The target was the ATP-binding protein of a branched-chain amino acid transport system from Hyphomicrobiales, possibly just one domain of it. Its binding site combined helical and loop surfaces with a little strand.

Target sequence: MAALSLTDLHAYYGKAHVLQGVSITVESGCVVGLFGRNGVGKTTLLQSAMGLGPRVIGGIFLDGEDFSGIPADHRARSGLGYMPQGVRVFRDLTVEENYRVAAYSVPKARDLDEIVGMVPELKDLLSRPAGRLSGGQQQLVSLMRSLATNCRFLMMDEPTEGLMPAMVERIAEVTKRLASAGYGVLLVEQSLLLGEAVCDRIHLMEKGRIVHSGRFDELSSSGAIAETLGLIH

Starting minibinder, 77 residues: MSKQKLKFIKELLEVLPKPINKISALDVILELMDQGVDTSKENMEKIRKRVKERYPNGDKGADAEDVLQLIIEILSE

Co-folded model of the target and the binder:
């Protein structure tokens, strides 16, 4: 079975030991969520897996192949996609032109019609400048750019941050479609809305460590979510 | 719609040093475009020349922040 596997990851920014033995597996067709308060190491984990930023010790495997020490662009060409935190669109380009930039950056891009099939909200937006879209629509454009790289595993860093509830629901639906199409998805969030809606398994992170793992309903009923995230959701 | 901006972005993707990865290259280009840089052919040629001088043959990895700073300095001259 195809999987993204992170094994006993330690990550350092200088002397700061940010990740302290983190292990996560994302199987093809599954959505795995990582939740925790800001500052616990969620973004560092995605950057570590992508080969961006911190010094990393541990195993990073894509379909069983060890990617430790491999540059980020080689990881991307091997099927690892990354949707960074924040809105990442070329504001003066149309939605279609944003796709073309991403498609130009890789040897074999995913077809735009396939992406529109997964993200149908884009169909009527293609000719519009991305900067004139709502923030939620711009996040869909950012997701489109990540999908254009023809990834098989997609890591999303707080994809619903700052979005209105209707758009959070749209991101959840797109995430489900990705999993149904065979993608492995690792999403990082502070908010539990996506976790309940789409995740097959979640991990709760505190101070650079995974402290609980399981299905959302199991961790909700046990009180682990409330304990780890406190009263703020 | 600015075809000139799209052409400028594509040329930056070709010019940026390797092995700076294309995800990092796109982030550098996004930052430049957000700053409203002048996308003239003259500026592209300045960038091409100076990037080639700084990173000949792409024999070492390039840090995205260093590349961004170089391009900003070129465009501020």
């Amino acid at each position: 079975m195809a999987a993204l596997s992170l094994t006993d990851l330690h990550a350092y920014y200088g002397k700061a030991h940010v990740l302290q033995g983190v292990s996560i597996t994302v199987e093809s067709g599954c959505v795995v969520g990582l939740f925790g308060r800001n500052g616990v190491g969620k973004t560092t984990l995605l950057q570590s897996a992508m080969g961006l930023g911190p010094r990393v010790i541990g195993g990073i495997f894509l379909d069983g192949e060890d990617f430790s020490g491999i540059p980020a662009d080689h990881r991307a060409r091997s099927g690892l996609g990354y949707m960074p935190q924040g809105v990442r669109v070329f504001r003066d380009l149309t939605v279609e032109e944003n796709y073309r930039v991403a498609a130009y950056s890789v040897p074999k891009a995913r077809d735009l019609d396939e992406i529109v099939g997964m993200v149908p909200e884009l169909k009527d937006l293609l000719s519009r400048p991305a900067g004139r879209l709502s923030g939620g629509q711009q996040q869909l454009v950012s997701l489109m750019r990540s999908l254009a790289t023809n990834c098989r595993f997609l890591m999303m860093d707080e994809p619903t941050e700052g979005l209105m509830p209707a758009m959070v629901e749209r991101i959840a639906e797109v995430t489900k479609r990705l999993a149904s199409a065979g993608y492995g998805v690792l999403l990082v969030e502070q908010s539990l809305l996506l976790g309940e809606a789409v995740c097959d398994r979640i991990h709760l992170m505190e101070k650079g460590r995974i402290v609980h793992s399981g299905r959302f309903d199991e961790l909700s009923s046990s009180g682990a979510i409330a304990e780890t995230l406190g009263l703020i959701h | 719609m600015s075809k000139q901006k799209l052409k400028f972005i594509k040329e930056l993707l070709e010019v940026l040093p390797k092995p700076i990865n294309k995800i990092s290259a796109l982030d550098v280009i996004l930052e430049l475009m957000d700053q409203g840089v002048d996308t003239s052919k003259e500026n592209m040629e300045k960038i091409r020349k100076r990037v080639k001088e700084r990173y000949p043959n792409g024999d070492k990895g390039a840090d995205a922040e260093d590349v961004l700073q170089l391009i900003i300095e070129i465009l501020s001259e």

All structures and binding outcomes here were computed, and no affinity was measured. Each trial mutated the incumbent, meaning the best design so far, and was compared with it.

## Trial 1: positions 23 and 24

With p.Ile23Val and p.Ser24Glu, predicted affinity was far lower. In the binder's second helix, Ile23 had grazed target Met50 and Ala76, and Ser24 had grazed Leu52. The variant could not be placed reliably. Such light contacts explained little, and neither mutation could be blamed individually.

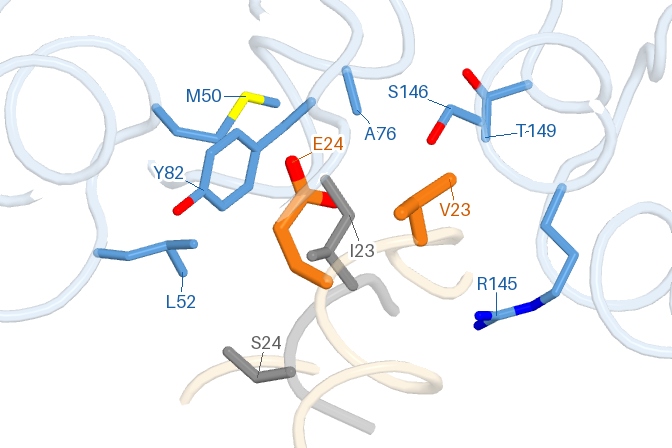
p.Ile23Val and p.Ser24Glu near target Met50, Leu52 and Ala76, with old side chains gray, new ones orange and target residues blue. In every panel, a dashed line is a polar contact in that particular model; the discussion ignores those that don't recur across predictions.

## Trial 2: position 10

The mutation p.Lys10Leu was computed to be favorable and was carried forward. Lys10, in the binder's first helix, had rested against target Tyr104. Leucine kept that contact and added Val101, suggesting that a branched hydrocarbon suited this nonpolar patch better than a flexible, charged side chain.

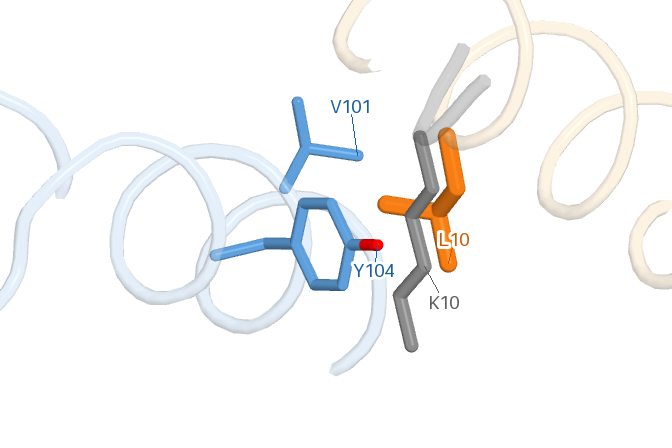
p.Lys10Leu beside target Val101 and Tyr104.

## Trial 3: position 10

After p.Leu10Ile, computed binding was about the same, so leucine stayed. Isoleucine, which branches closer to the backbone, touched target Tyr104 but not Val101. The Val101 contact alone therefore seemed not to explain leucine's advantage over lysine; being nonpolar may have mattered more.

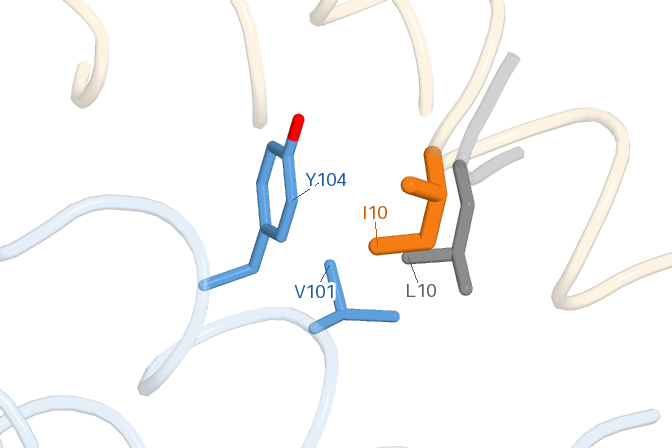
p.Leu10Ile beside target Val101 and Tyr104.

## Trial 4: positions 14 and 30

Combining p.Glu14Arg and p.Leu30Arg made the modelled interaction much weaker. Binder Glu14 had leaned on target Tyr104 and hydrogen-bonded to it, while Leu30, in the second helix, had lain against Arg88, Val89 and Phe90. No dependable binding pose emerged. A positive charge near Arg88 was one plausible cause, and disruption at Tyr104 another.

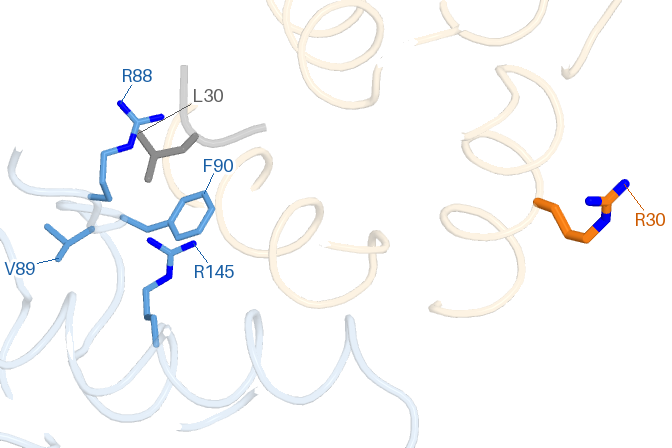
p.Leu30Arg laid onto the earlier design's pose, near target Arg88, Val89, Phe90 and Arg145.

## Trial 5: positions 6 and 31

The pair p.Leu6Tyr and p.Glu31Asp left predicted affinity essentially unchanged and was not kept. In the first helix, the larger Tyr6 retained leucine's contact with target Leu93 and also reached Glu97, Arg100 and Val101. Binder Asp31 formed a salt bridge with Arg88, which glutamate had only brushed. Meanwhile, binder Ser2 lost touch with Leu93. The extra contacts brought no net benefit.

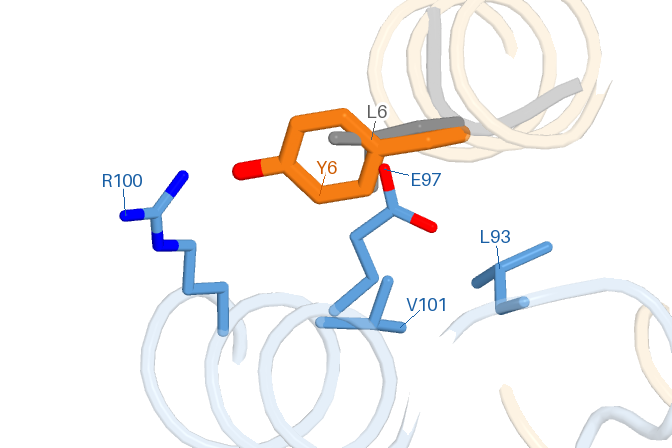
p.Leu6Tyr among target Leu93, Glu97, Arg100 and Val101.

## Trial 6: positions 27 and 33

Computed binding went down sharply with p.Asp27Glu and p.Met33Arg. Both lay in the second helix, where Asp27 had formed a salt bridge with target Arg88 and Met33 had nestled against Phe90. The variant's placement was uncertain. The longer acid may have misaligned the bridge, or arginine may have fitted poorly beside the ring.

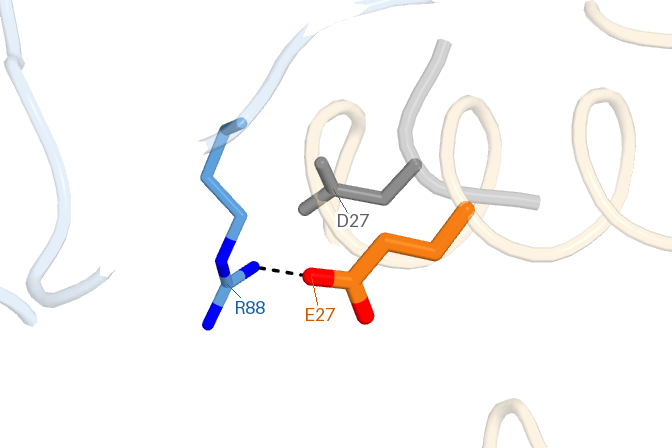
p.Asp27Glu next to target Arg88.

## Trial 7: position 29

The p.Ile29Leu variant was inferior by the score. Both isomers contacted target Phe90 from the second helix. Elsewhere, binder Ile23 gained contact with Tyr82, while Glu14 stopped resting against Tyr104. The altered branching may have shifted how the binder's helices sat on the target.

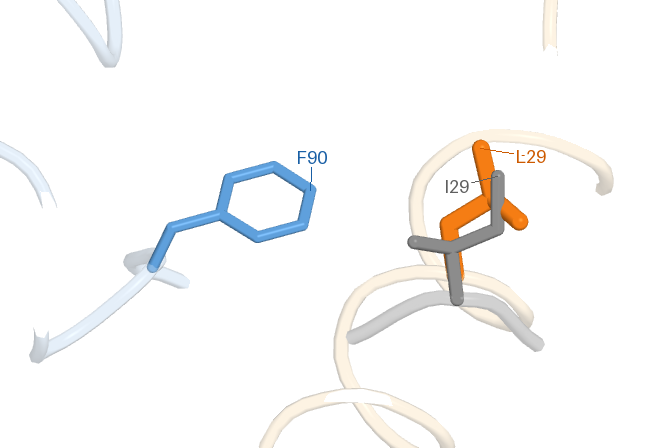
p.Ile29Leu against target Phe90.

## Trial 8: position 21

On its own, p.Asn21Lys was computed to be strongly unfavorable. Asn21, in the loop before the binder's second helix, had sat against target Ala72, whereas lysine found no lasting partner. A compact residue probably suited this turn better, although that lost contact hardly explained so large a drop.

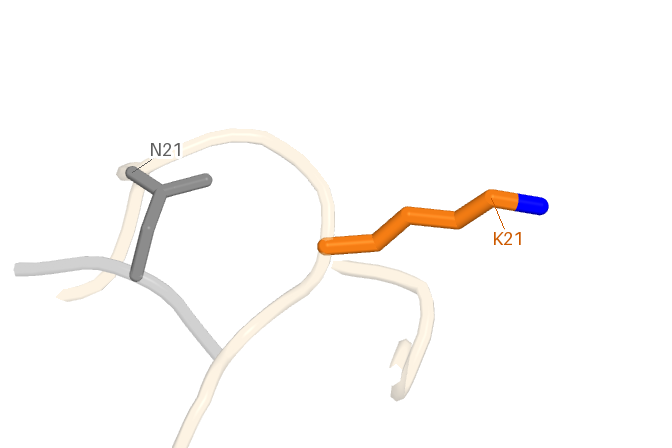
p.Asn21Lys with the old binder laid onto the new pose, and no target residue close enough to be drawn.

## Trial 9: positions 23 and 33

Together, p.Ile23Glu and p.Met33Glu were roughly neutral by the score, and the incumbent stood. Binder Glu23 exchanged isoleucine's contact with target Met50 for Leu52, Tyr82 and a salt bridge to Arg145. Glu33 still touched Phe90 but brought negative charge close to Asp92. Binder Lys22 left Ser105 and hydrogen-bonded to the backbone of Val101, Ala102 and Tyr104. Gains and repulsion may have cancelled.

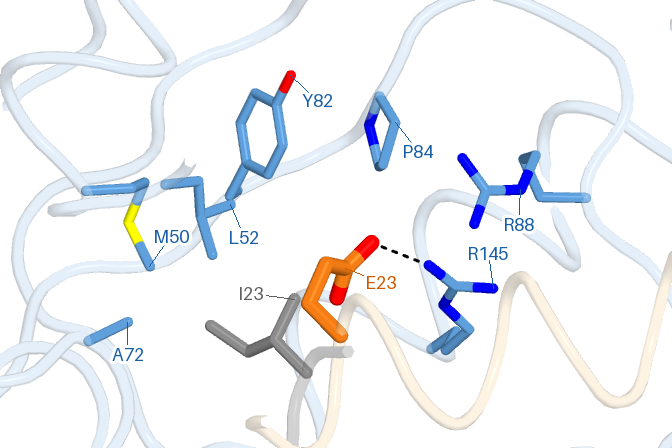
p.Ile23Glu near target Met50, Leu52, Tyr82 and Arg145.

## Trial 10: position 5

Predicted affinity was lower with p.Lys5Gly. Binder Lys5 had lain against target Asp92 and formed a salt bridge with it; glycine merely skimmed Leu93. Binder Leu10 also lost Val101, though Ile23 picked up Leu52 and Ala72. Losing the charge pair probably hurt, and glycine's flexibility may have loosened the first helix.

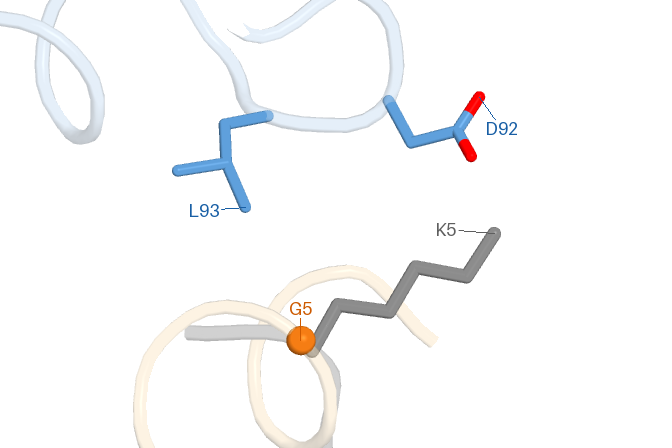
p.Lys5Gly near target Asp92 and Leu93.

## Trial 11: positions 20 and 33

With p.Ile20Met and p.Met33Ala, the modelled interaction got far weaker. Ile20, in the binder's loop, had only fleeting contact with target Asp73, while Met33 had covered part of Phe90. The variant had no trustworthy pose. Alanine may have been too short to reach the ring, but its effect was not isolated.

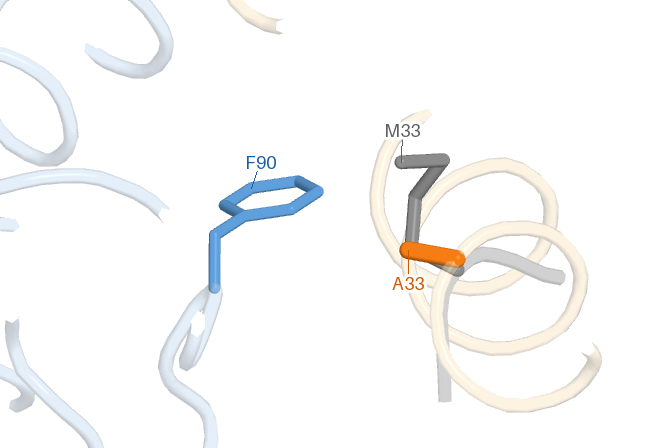
p.Met33Ala beside target Phe90.

## Trial 12: position 20

The single mutation p.Ile20Leu left computed binding level and was set aside. Leucine made a backbone hydrogen bond with target Asp73, which isoleucine had scarcely met. That apparently added little, perhaps because exposed polar groups can bond to water just as well.

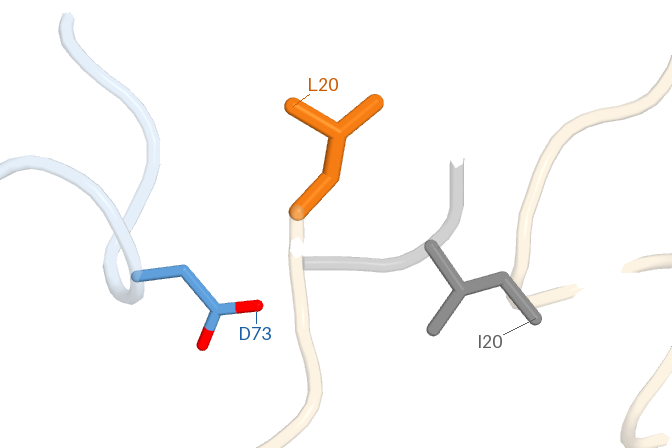
p.Ile20Leu near target Asp73, with the old binder laid onto the new pose.

## Trial 13: position 22

Computed binding went up with p.Lys22Arg, giving a new incumbent. At the start of the binder's second helix, both residues made a backbone hydrogen bond with target Asp73 and rested against Asp73 and Ser105. These unchanged contacts did not explain the gain, though arginine's broad guanidinium group offers more ways to donate hydrogen bonds.

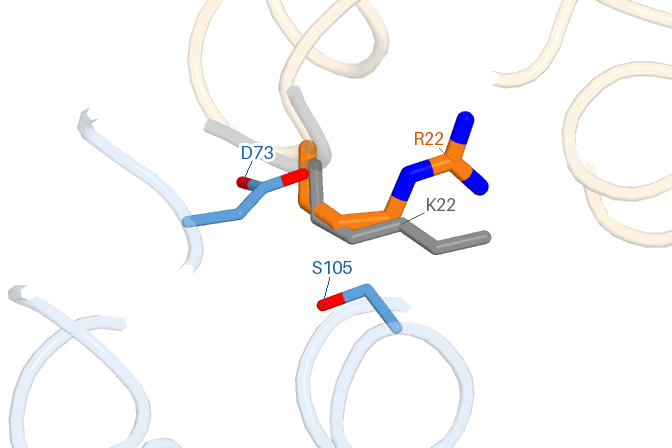
p.Lys22Arg beside target Asp73 and Ser105.

## Trial 14: positions 21 and 23

The variant with p.Asn21Pro and p.Ile23Gln was superior by the score, and both mutations were kept. Binder Pro21 retained asparagine's contact with target Ala72 and added Leu52. Gln23 stayed on Leu52 but traded Met50 for Tyr82. Proline may have stiffened the loop, and glutamine may have suited the partly polar surface, but the credit could not be divided.

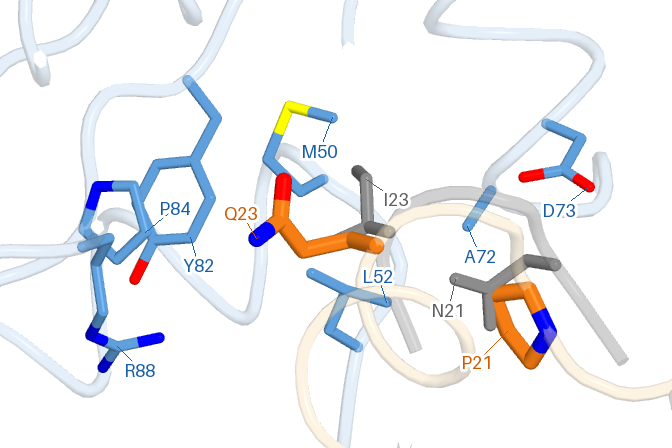
p.Asn21Pro and p.Ile23Gln near target Met50, Leu52, Ala72 and Tyr82.

## Trial 15: positions 24 and 30

The combination of p.Ser24Val and p.Leu30Glu gave much lower predicted affinity. Binder Val24, like serine, only brushed target Leu52. Glu30 still met Arg88 and Phe90 but lost Val89. A charge on this largely nonpolar patch was a likely cost, consistent with trial 4, although valine's modest helix propensity could also have contributed.

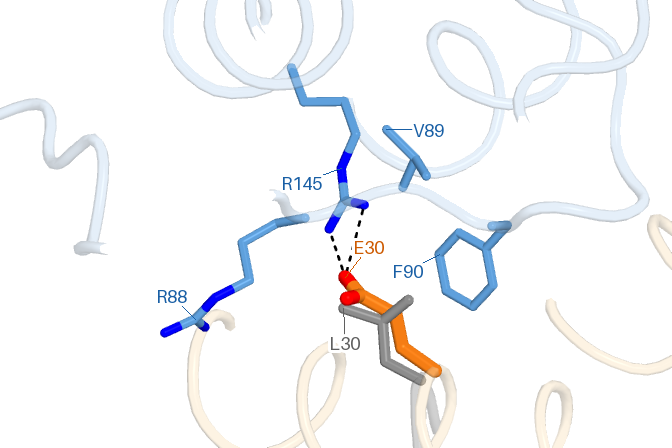
p.Leu30Glu near target Arg88, Val89, Phe90 and Arg145.

## The resulting design

The best design came from trial 14 and carried p.Lys10Leu, p.Asn21Pro, p.Lys22Arg and p.Ile23Gln. It was far superior to the start by the score, and its interface was predicted with confidence.

Final sequence: MSKQKLKFILELLEVLPKPIPRQSALDVILELMDQGVDTSKENMEKIRKRVKERYPNGDKGADAEDVLQLIIEILSE

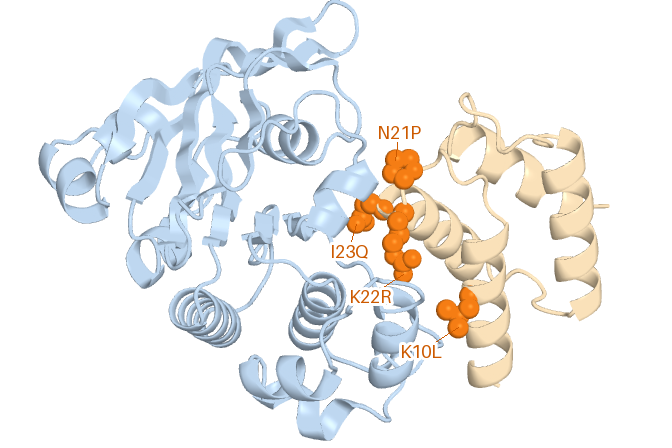
The whole final complex, with the target pale blue, the binder pale orange and side chains that differ from the start as orange spheres.

## What this target wanted

The predictions favored nonpolar cover over target Phe90, Leu93, Val101 and Tyr104. The binder's first helix supplied Leu6, Ile9, Leu13 and either leucine or isoleucine at position 10. Its second helix surrounded Phe90 with Ile29, Leu30 and Met33.

Polar partners bordered that patch: binder Lys5 with target Asp92, Asp27 with Arg88, Ser2 with Glu97 and Glu14 with Tyr104. Around the binder's loop, the predictions favored Pro21 and Gln23 together against target Leu52, Ala72 and Tyr82. They also favored Arg22, which in the final model hydrogen-bonded to the backbone of target Val101, Ala102 and Tyr104.

Computed binding argued against glycine at binder position 5, lysine at 21 and leucine at 29. Either charge at 30, and alanine or arginine at 33, also looked risky, although these were only tried alongside other mutations.